A Helical Minibinder for NAD(P)H-Hydrate Epimerase

How does a small protein hold on to a surface where aromatic rings and short nonpolar side chains lie among charged groups? Burying the former can pay, but stripping water from the latter costs energy unless a suitable partner takes its place. Our site, formed by helices and loops of an alphaproteobacterial NAD(P)H-hydrate epimerase, poses this problem to a 91-residue minibinder.

The target sequence is: METITAAEMRALEQEAIASGRVTGLELMERAGRGVVEAILEEWPELESAERGASPSRSPGYLETREDQGAPRAVVLCGPGNNGGDGFVVARLLHGRGWKVEVFFYGDPERLPPDALENYQRWNAIGQSVPWDDAAIAQSWDYDWPQEPRYVVIDALFGIGMSREMPADTENVWRALMPAGLNDPRDHPQSDLFVAVDIPSGIHSDTGENFGPWASHLTVTFHKLKPGHLMGDRVGYCGKVVVKDIGL

The starting binder is: GLEELKERLAYYQDALELFQELLPSTYVRLAQVREQMKEVKESGGSEKEYQKLQQMEQQYKQLIEALKVKIEQLKAKVAEVEAEIAEEKAQ

Structure prediction before any mutation:
């Protein structure tokens, strides 16, 4: 099974952009669409059929409680292009009628250009909550069982991760996961965890694990990365899906 | 069943432990903001800078109270699950 390293992936993207066949912004849009597609393929029950046909402005409409509630997502957007993918996912899910919250680990003034554009597109229709681990943890519901389940989307670092997880990201993960959950599939009452590209804390080239993030689903682009297939935490990627983004 | 109750207990206990760690660290952040407010006032710093720090102080004060409430709620949830486990074992 052939894989691609982080450096090789970056070089391929740069060549495609330099040739003029695609823009970085187009690649990011395709990546976010790929994530949304993979989520709905894995959990088709999250597709709301009534969202597209239901008259939302009828004042006498009495059957709203018989409709399933909107699916809910939490998107953890990091300071780089993986976070940019997260902003695309947030915008697309919001456009599908989901209730979407975005927690942003970064500084808008330091975002790369394509991520900044998608940050701005998201903030035109929703809010990005600045990262404060205590505030995020306090805002989270600790009811058991967790119903409806949230889809938690890890767009913190992706294949750019080369060092230890910041402690204030670990505290948020502790708040979002049940006790002892290194693999959310062991806890049938857990939320649904999705990683963009690779779970944050796994080195994409080596599989070396810097954090305890496990996911039900990992959505990667173009080719698998070595970290999806090797390392002491390879099972933490869960089901790995490769989406074509036109490279 | 008893296994489900034990999983729920562990969930609440870990959440409680996290909040018990976050509360003192938030007090430290509040103290740091108050130190900065004192420094700005003593150095003749801008009114806008001082007002920004005042907003941060109020936000941390509100967060501290919210963390205290969450800790008490989680303690109550732990006690409820512990009672359910004891009841299950007595049957």
């Amino acid at each position: 099974m052939e894989t691609i390293t982080a450096a090789e992936m970056r070089a391929l993207e740069q060549e495609a952009i330099a040739s003029g066949r695609v823009t970085g912004l187009e690649l990011m849009e395709r990546a976010g669409r790929g994530v949304v597609e993979a989520i709905l393929e894995e959990w088709p029950e999250l597709e709301s059929a009534e969202r597209g046909a239901s008259p939302s402005r009828s004042p006498g409409y009495l059957e709203t409680r018989e409709d399933q509630g909107a699916p809910r997502a939490v998107v953890l957007c990091g300071p780089g292009n993986n976070g940019g993918d997260g902003f695309v996912v947030a915008r697309l899910l919001h456009g599908r009628g989901w209730k979407v919250e975005v927690f942003f680990y970064g500084d808008p003034e330091r975002l790369p250009p394509d991520a900044l554009e998608n940050y701005q597109r998201w903030n035109a229709i929703g809010q990005s909550v600045p990262w404060d681990d205590a505030a995020i943890a306090q805002s989270w519901d600790y009811d058991w069982p967790q119903e409806p389940r949230y889809v938690v989307i890890d767009a913190l670092f992706g294949i750019g991760m080369s060092r230890e997880m910041p402690a204030d990201t670990e505290n948020v993960w502790r708040a979002l996961m049940p006790a002892g959950l290194n693999d959310p599939r062991d806890h049938p009452q857990s939320d649904l965890f999705v990683a963009v590209d690779i779970p944050s804390g796994i080195h994409s080239d080596t599989g070396e694990n810097f954090g305890p993030w496990a996911s039900h689903l990992t959505v990667t682009f173009h080719k698998l990365k070595p970290g999806h297939l090797m390392g002491d935490r390879v099972g933490y990627c869960g089901k790995v899906v490769v989406k074509d983004i036109g490279l | 069943g008893l296994e489900e109750l034990k999983e729920r207990l562990a969930y609440y206990q870990d959440a409680l432990e996290l909040f018990q760690e976050l509360l003192p660290s938030t007090y430290v952040r509040l103290a740091q903001v108050r130190e900065q407010m004192k420094e700005v006032k003593e150095s003749g710093g801008s009114e806008k800078e001082y007002q920004k720090l005042q907003q941060m102080e109020q936000q941390y004060k509100q967060l501290i109270e919210a963390l205290k409430v969450k800790i008490e709620q989680l303690k109550a949830k732990v006690a409820e699950v512990e009672a359910e486990i004891a009841e299950e074992k007595a049957q």

Every structure and every change in binding here is computed, with nothing measured at the bench. Each design is built on the best one so far, the template, and compared with it. Residues numbered above 130 belong to the target, and all others mentioned are the binder's.

We begin with p.Phe19Leu, p.Leu22Gln and p.Tyr60Ile, and predicted affinity is much lower. In the template, Phe19 of helix 1 lies against the target's Ala137, Gln138 and Tyr142, Leu22 covers Ala134, and Tyr60 of helix 2 grazes Asp132. The variant cannot be placed reliably on the target. Removing a ring and adding an amide may weaken a nonpolar patch, but we cannot apportion the blame.

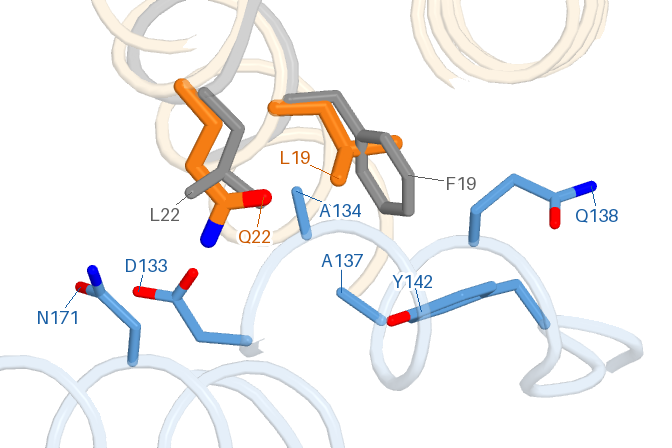
Substitutions p.Phe19Leu and p.Leu22Gln laid onto the earlier pose near Ala134 and Tyr142, with old side chains gray, new ones orange and target residues blue. Dashes in these pictures mark polar contacts in a single prediction; the text follows the consensus of the predictions, so the two can differ.

Next come p.Phe19Tyr and p.Leu74Ile, which the calculation strongly disfavors. Tyr19 keeps the phenylalanine's partners and adds a hydrogen bond to the Ala137 backbone, while Ile74 in helix 2 loses the leucine's contact with Tyr142. Either that loss or the cost of burying a hydroxyl could outweigh the new bond.

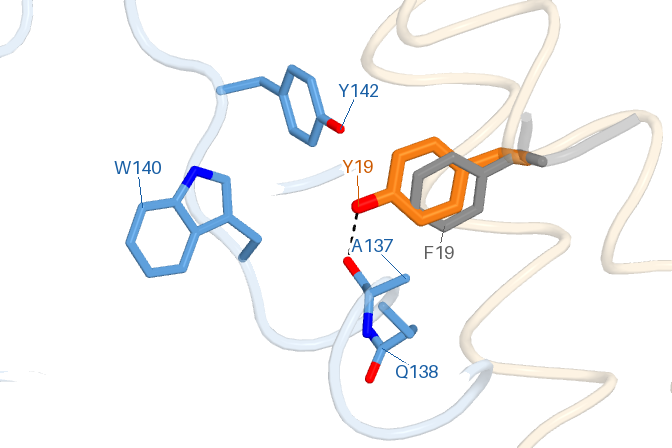
Substitution p.Phe19Tyr with the target's Ala137, Gln138, Trp140 and Tyr142.

With p.Ala10Pro and p.Glu21Asp, both in helix 1, predicted affinity is essentially unchanged. Position 10 only brushes Ala179 before and after, and the shorter Asp21 preserves the salt bridge to Arg174. Asp14 also picks up Pro178. Proline usually strains a helix, yet no clear penalty appears, and we keep the template.

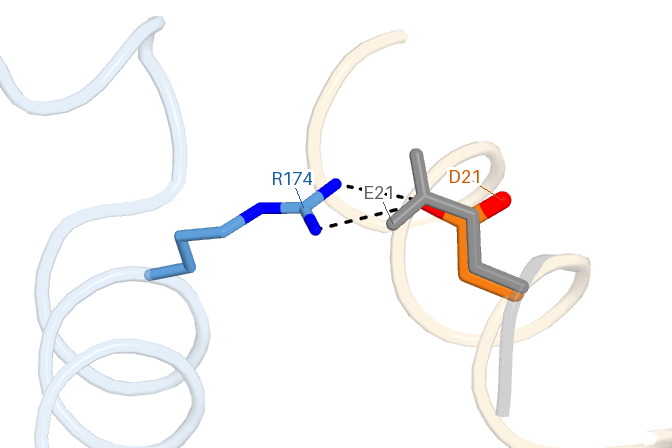
Substitution p.Glu21Asp beside the target's Arg174.

The pair p.Tyr60Arg and p.Leu63Trp comes out far behind in the prediction. Arg60 finds no lasting partner. Leu63 of helix 2 sits on Ala134, Ala135 and Gln138, whereas tryptophan trades Ala134 for Asp132, and Leu22 loses Ala134 too. The indole may fit this spot poorly, and new packing of Asp14 and Ala15 on Pro178 does not compensate.

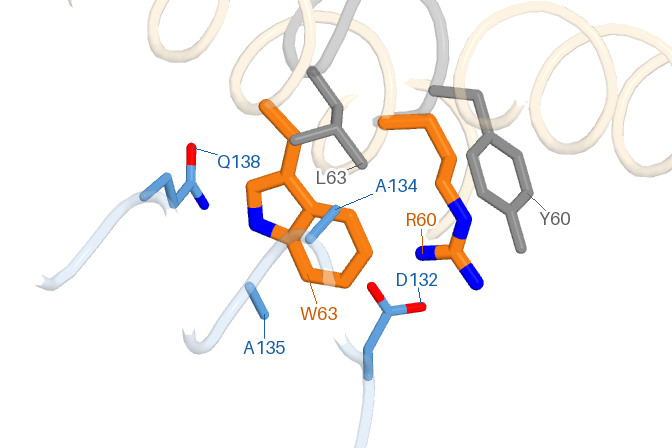
Substitutions p.Leu63Trp and p.Tyr60Arg with the target's Asp132, Ala134, Ala135 and Gln138.

Combining p.Leu22Gln with p.Leu63Ala is predicted to impair binding severely. The two leucines normally meet Ala134 from different helices. With one made polar and the other cut to a methyl group, no dependable pose emerges, plausibly because that nonpolar cover is gone.

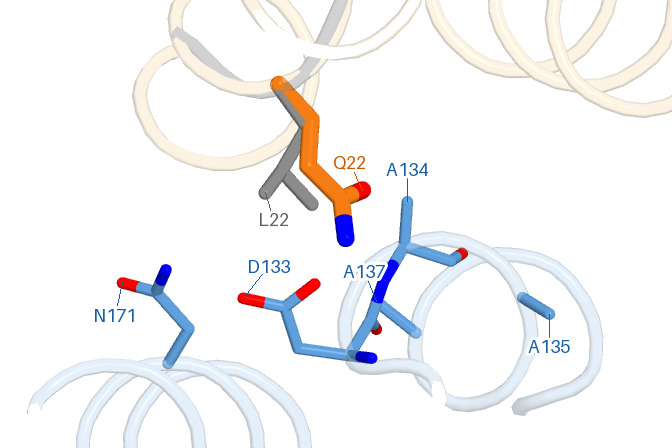
Substitution p.Leu22Gln laid onto the earlier pose near the target's Asp133, Ala134 and Asn171.

Now take p.Tyr11Glu, p.Glu21Phe and p.Tyr60Arg. Predicted affinity decreases. Tyr11 of helix 1 rests against Tyr142, Trp144 and Pro178 and hydrogen-bonds to Gln146; glutamate gives up Tyr142 and Gln146 and bonds to His187 instead. Phe21 cannot pair with Arg174 and merely skims Asn171. New salt bridges join Arg60 to Asp132, and Asp14 and Glu17 to Arg174, but exposed ion pairs may be a poor exchange for a well-packed ring.

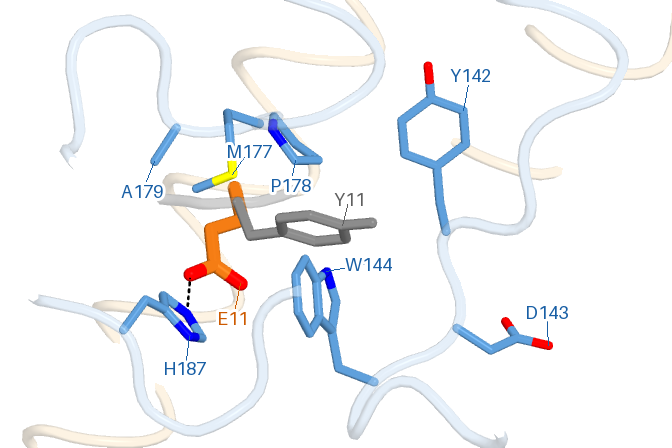
Substitution p.Tyr11Glu near the target's Tyr142, Trp144, Pro178 and His187.

For p.Leu22Met with p.Leu63Phe, predicted affinity drops sharply. Both residues over Ala134 remain hydrophobic, yet the binder has no trustworthy placement. This suggests that shape matters here as well as hydrophobicity.

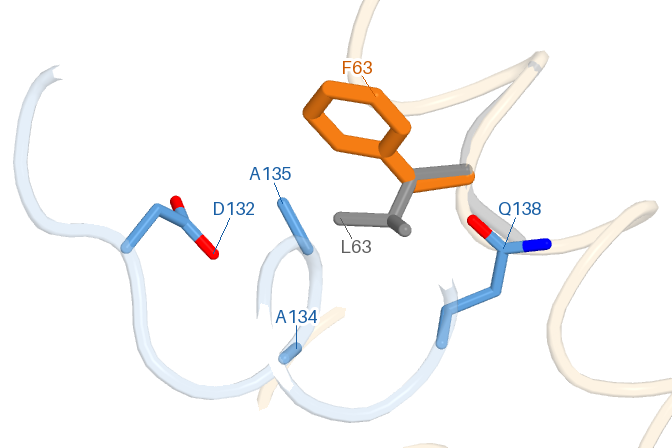
Substitution p.Leu63Phe laid onto the earlier pose near the target's Ala134, Ala135 and Gln138.

The design with p.Gln55Asn and p.Glu82Lys comes out about level in the prediction. Neither helix 2 position has a persistent target contact before or after, which probably explains why even a charge reversal passes unnoticed. The template stays.

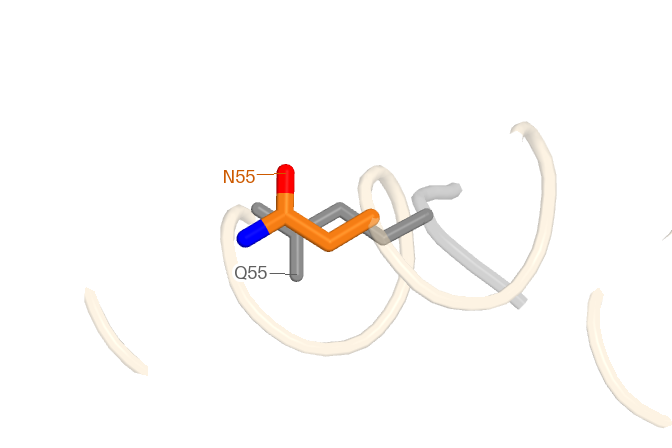
Substitution p.Gln55Asn, with no target residue close enough to draw.

Together, p.Glu4Met, p.Phe19Glu and p.Leu22Asn are heavily disfavored by the calculation. Glu4, early in helix 1, has no regular partner in this template. The other substitutions put a charge and an amide where nonpolar side chains cover Ala137, Tyr142 and Ala134. Such groups are costly to bury, which may be why the pose becomes uncertain.

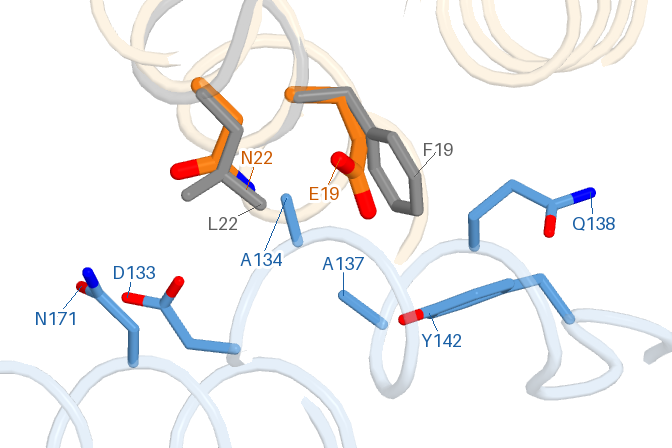
Substitutions p.Phe19Glu and p.Leu22Asn laid onto the earlier pose near the target's Ala134, Ala137 and Tyr142.

With p.Glu7Val and p.Leu22Ile, predicted affinity is lower. Glu7 of helix 1 scarcely reaches His187, while valine packs against both His187 and Trp144, and Ile22 retains Ala134. The contacts do not explain the decline. Both newcomers branch at the beta carbon, which helices tend to accommodate less well.

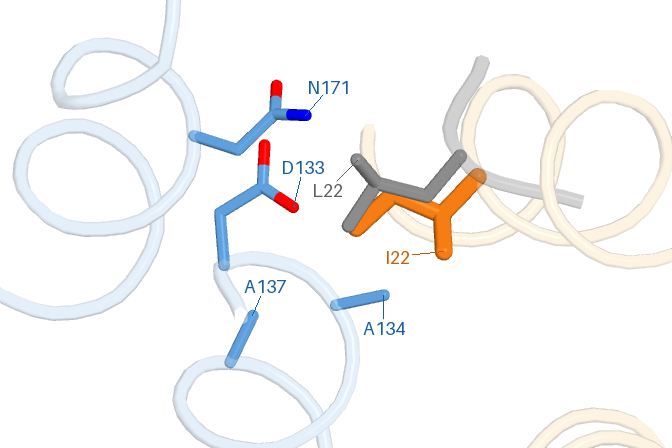
Substitution p.Leu22Ile with the target's Asp133, Ala134, Ala137 and Asn171.

The pair p.Glu7Ala and p.Arg8Lys is predicted to improve binding. Ala7 now touches Trp144, and Lys8 lies against that indole as arginine did. Further along helix 1, Tyr11 gains a hydrogen bond to the Asp143 backbone, Tyr12 meets Tyr142, and Asp14 meets Pro178. Trimmer side chains may let the helix settle against the loop, though neither substitution is tested alone. Both enter the template.

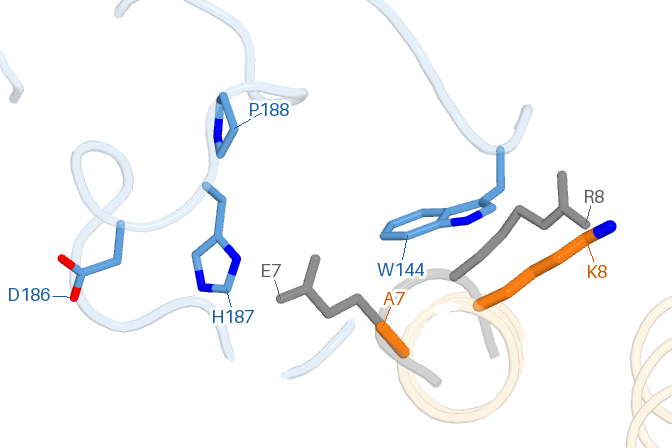
Substitutions p.Glu7Ala and p.Arg8Lys near the target's Trp144 and His187.

On this template, p.Lys8Leu with p.Asp14Leu comes out behind in the prediction. Here Asp14 pairs with Arg174, packs against Pro178 and Ala179, and hydrogen-bonds to the Ala179 backbone; leucine keeps only the Ala179 packing. Leu8 still touches Trp144, but Ala7 and Tyr12 stop packing on it, and Tyr11 loses its bond to Asp143. Helix 1 seems less well seated, despite a salt bridge from Lys77 to Asp143.

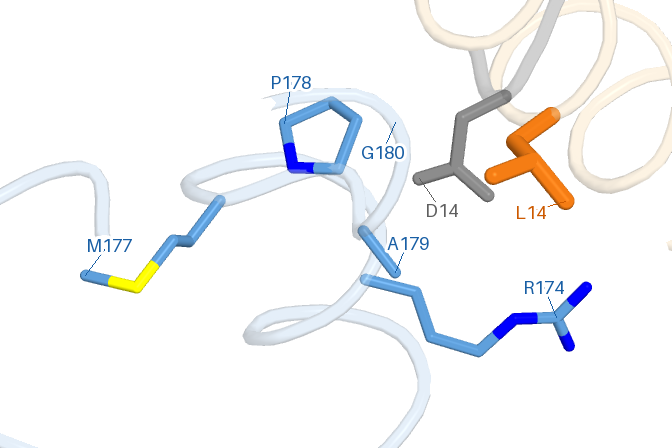
Substitution p.Asp14Leu with the target's Arg174, Pro178 and Ala179.

Predicted affinity falls steeply with p.Lys8Ile, p.Leu18Glu and p.Leu63Val, and no credible pose remains. Leu18 of helix 1 lies on Asn171, Arg174 and Ala175, so glutamate brings charge into a packing position. The other substitutions place beta-branched residues at the Trp144 and Ala134 contacts. Any of them could be responsible.

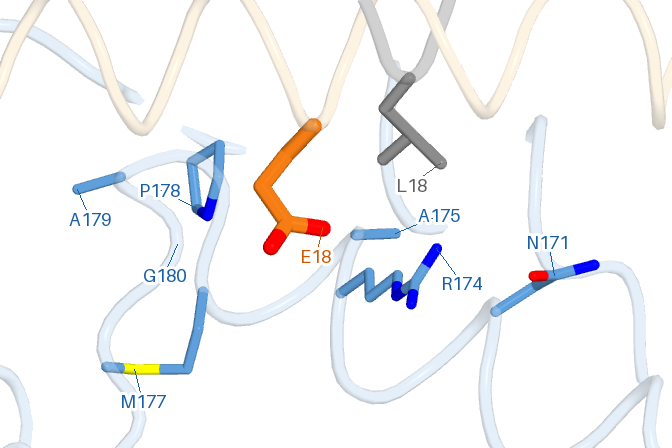
Substitution p.Leu18Glu near the target's Asn171, Arg174 and Ala175.

The calculation strongly disfavors p.Leu22Phe with p.Leu63Pro. Leu22 touches Ala134 and Asn171 in this template, and phenylalanine extends to Asp133 and Ala137 as well. Pro63, however, keeps only Ala135 and may distort helix 2. Tyr12 also loses its hydrogen bond to the Trp144 backbone, and Leu18 leaves Asn171, so the disturbance appears to spread.

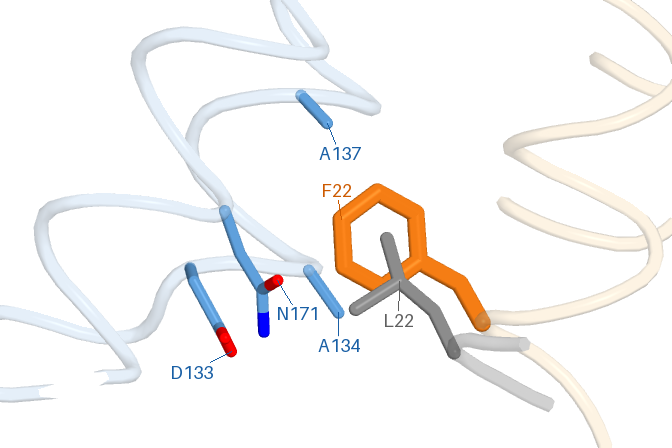
Substitution p.Leu22Phe with the target's Asp133, Ala134, Ala137 and Asn171.

Pairing p.Lys8Leu with p.Ala66Tyr gives much lower predicted affinity. Ala66 in helix 2 sits against Gln138, where a tyrosine may not fit, and the Trp144 contact again loses its lysine. The pose is too uncertain to separate these effects.

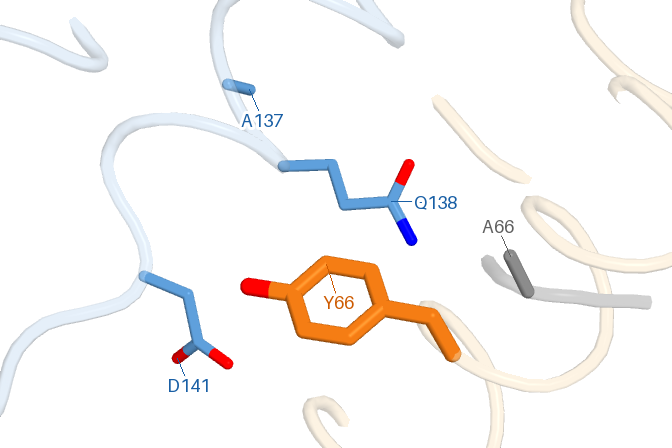
Substitution p.Ala66Tyr near the target's Ala137, Gln138 and Asp141.

The combination of p.Lys8Leu and p.Leu22Ile is predicted to impair binding greatly. Leu8 stays on Trp144, and Ile22 holds Ala134 but not Asn171. As with p.Lys8Leu and p.Asp14Leu, Ala7 leaves Trp144 and Tyr11 loses its Asp143 bond, which points to Leu8 as a shared cause. New contacts of Tyr11 with Leu181 and Lys77 with Asp143 do not offset the losses.

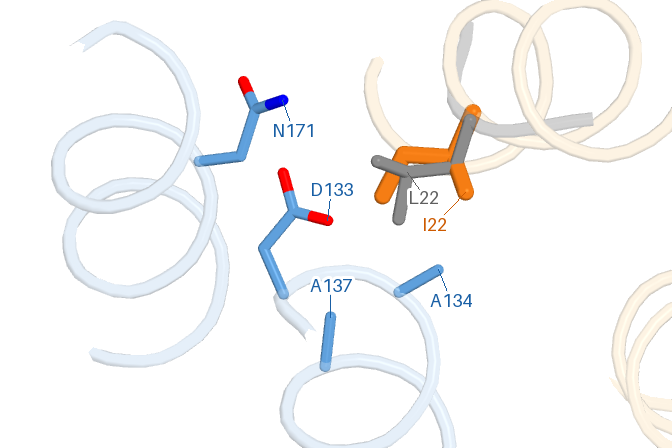
Substitution p.Leu22Ile beside the target's Asp133, Ala134, Ala137 and Asn171.

With p.Asp14Glu, p.Leu18Val and p.Arg29Lys, all in helix 1, predicted affinity increases. Glu14 packs against Pro178 and Ala179 but lacks the aspartate's salt bridge and backbone hydrogen bond. Val18 keeps Arg174 and Ala175 while releasing Asn171, and Lys29 preserves the salt bridges to Asp132 and Asp133. The contacts offer no clear reason for the gain, though they show that the polar bonds of Asp14 can be spared in this combination. All three substitutions are carried forward.

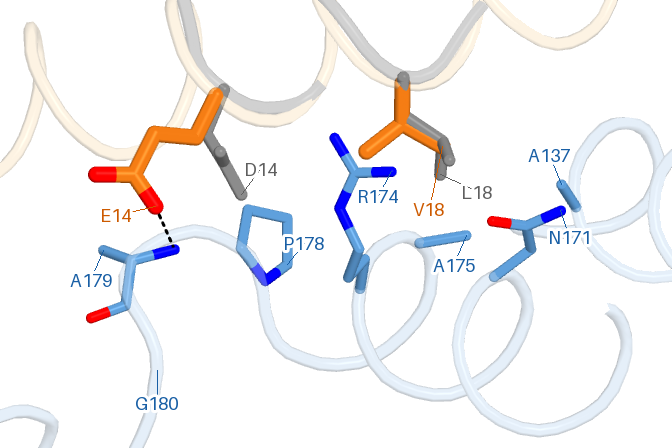
Substitutions p.Asp14Glu and p.Leu18Val near the target's Arg174, Ala175, Pro178 and Ala179.

Introducing p.Ala15Glu and p.Leu22Tyr puts the design far behind in the prediction. Ala15 of helix 1 nestles against Tyr142 and Pro178, and glutamate holds neither. Tyr22 keeps Ala134 and exchanges Asn171 for Asp133 and Ala137. The binder shifts: Tyr12 gains a hydrogen bond to Asp143, but Glu4 loses its template contacts with Trp144, and Tyr11 its bond to Gln146. Added bulk, or charge at position 15, probably displaces the helix.

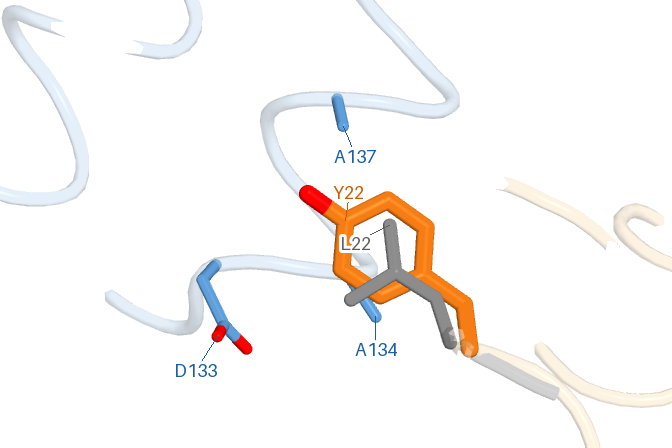
Substitution p.Leu22Tyr near the target's Asp133, Ala134 and Ala137, with the old binder laid onto the new pose.

The best design therefore carries p.Glu7Ala, p.Arg8Lys, p.Asp14Glu, p.Leu18Val and p.Arg29Lys. Its interface is modelled with confidence, and its predicted affinity is higher than that of the starting binder.

Its sequence is: GLEELKAKLAYYQEALEVFQELLPSTYVKLAQVREQMKEVKESGGSEKEYQKLQQMEQQYKQLIEALKVKIEQLKAKVAEVEAEIAEEKAQ

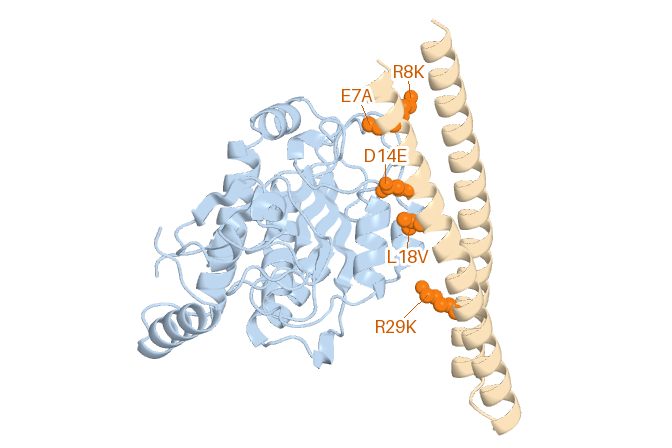
The whole final complex, with the target pale blue, the binder pale orange and side chains that differ from the start as orange spheres.

So what does this target want? Since substitutions always come in groups, the preference at any one position is an inference. Along the loop bearing Tyr142 and Trp144, the predictions favor a small Ala7, Lys8 against the indole, tyrosines at 11 and 12 that both pack and hydrogen-bond, and a small Ala15, supported by Glu4 and Leu74. Over the helix bearing Ala134 and Gln138, they favor Phe19, Leu22, Leu63 and a compact Ala66, beside Leu67 and the backbone-binding Lys70. Near Arg174 and Ala179, the favored design has Glu14 and a modest nonpolar Val18. Complementary charges complete the site, with an acid at 21 for Arg174 and a base at 29 for Asp132 and Asp133.

The predictions argue against leucine or isoleucine at 8, acids at 11, 15, 18 or 19, and a large ring at 66. Above all, they favor leaving Phe19, Leu22 and Leu63 alone, since every design that replaces one of them is predicted to bind less well, even when the replacement is hydrophobic or makes additional contacts.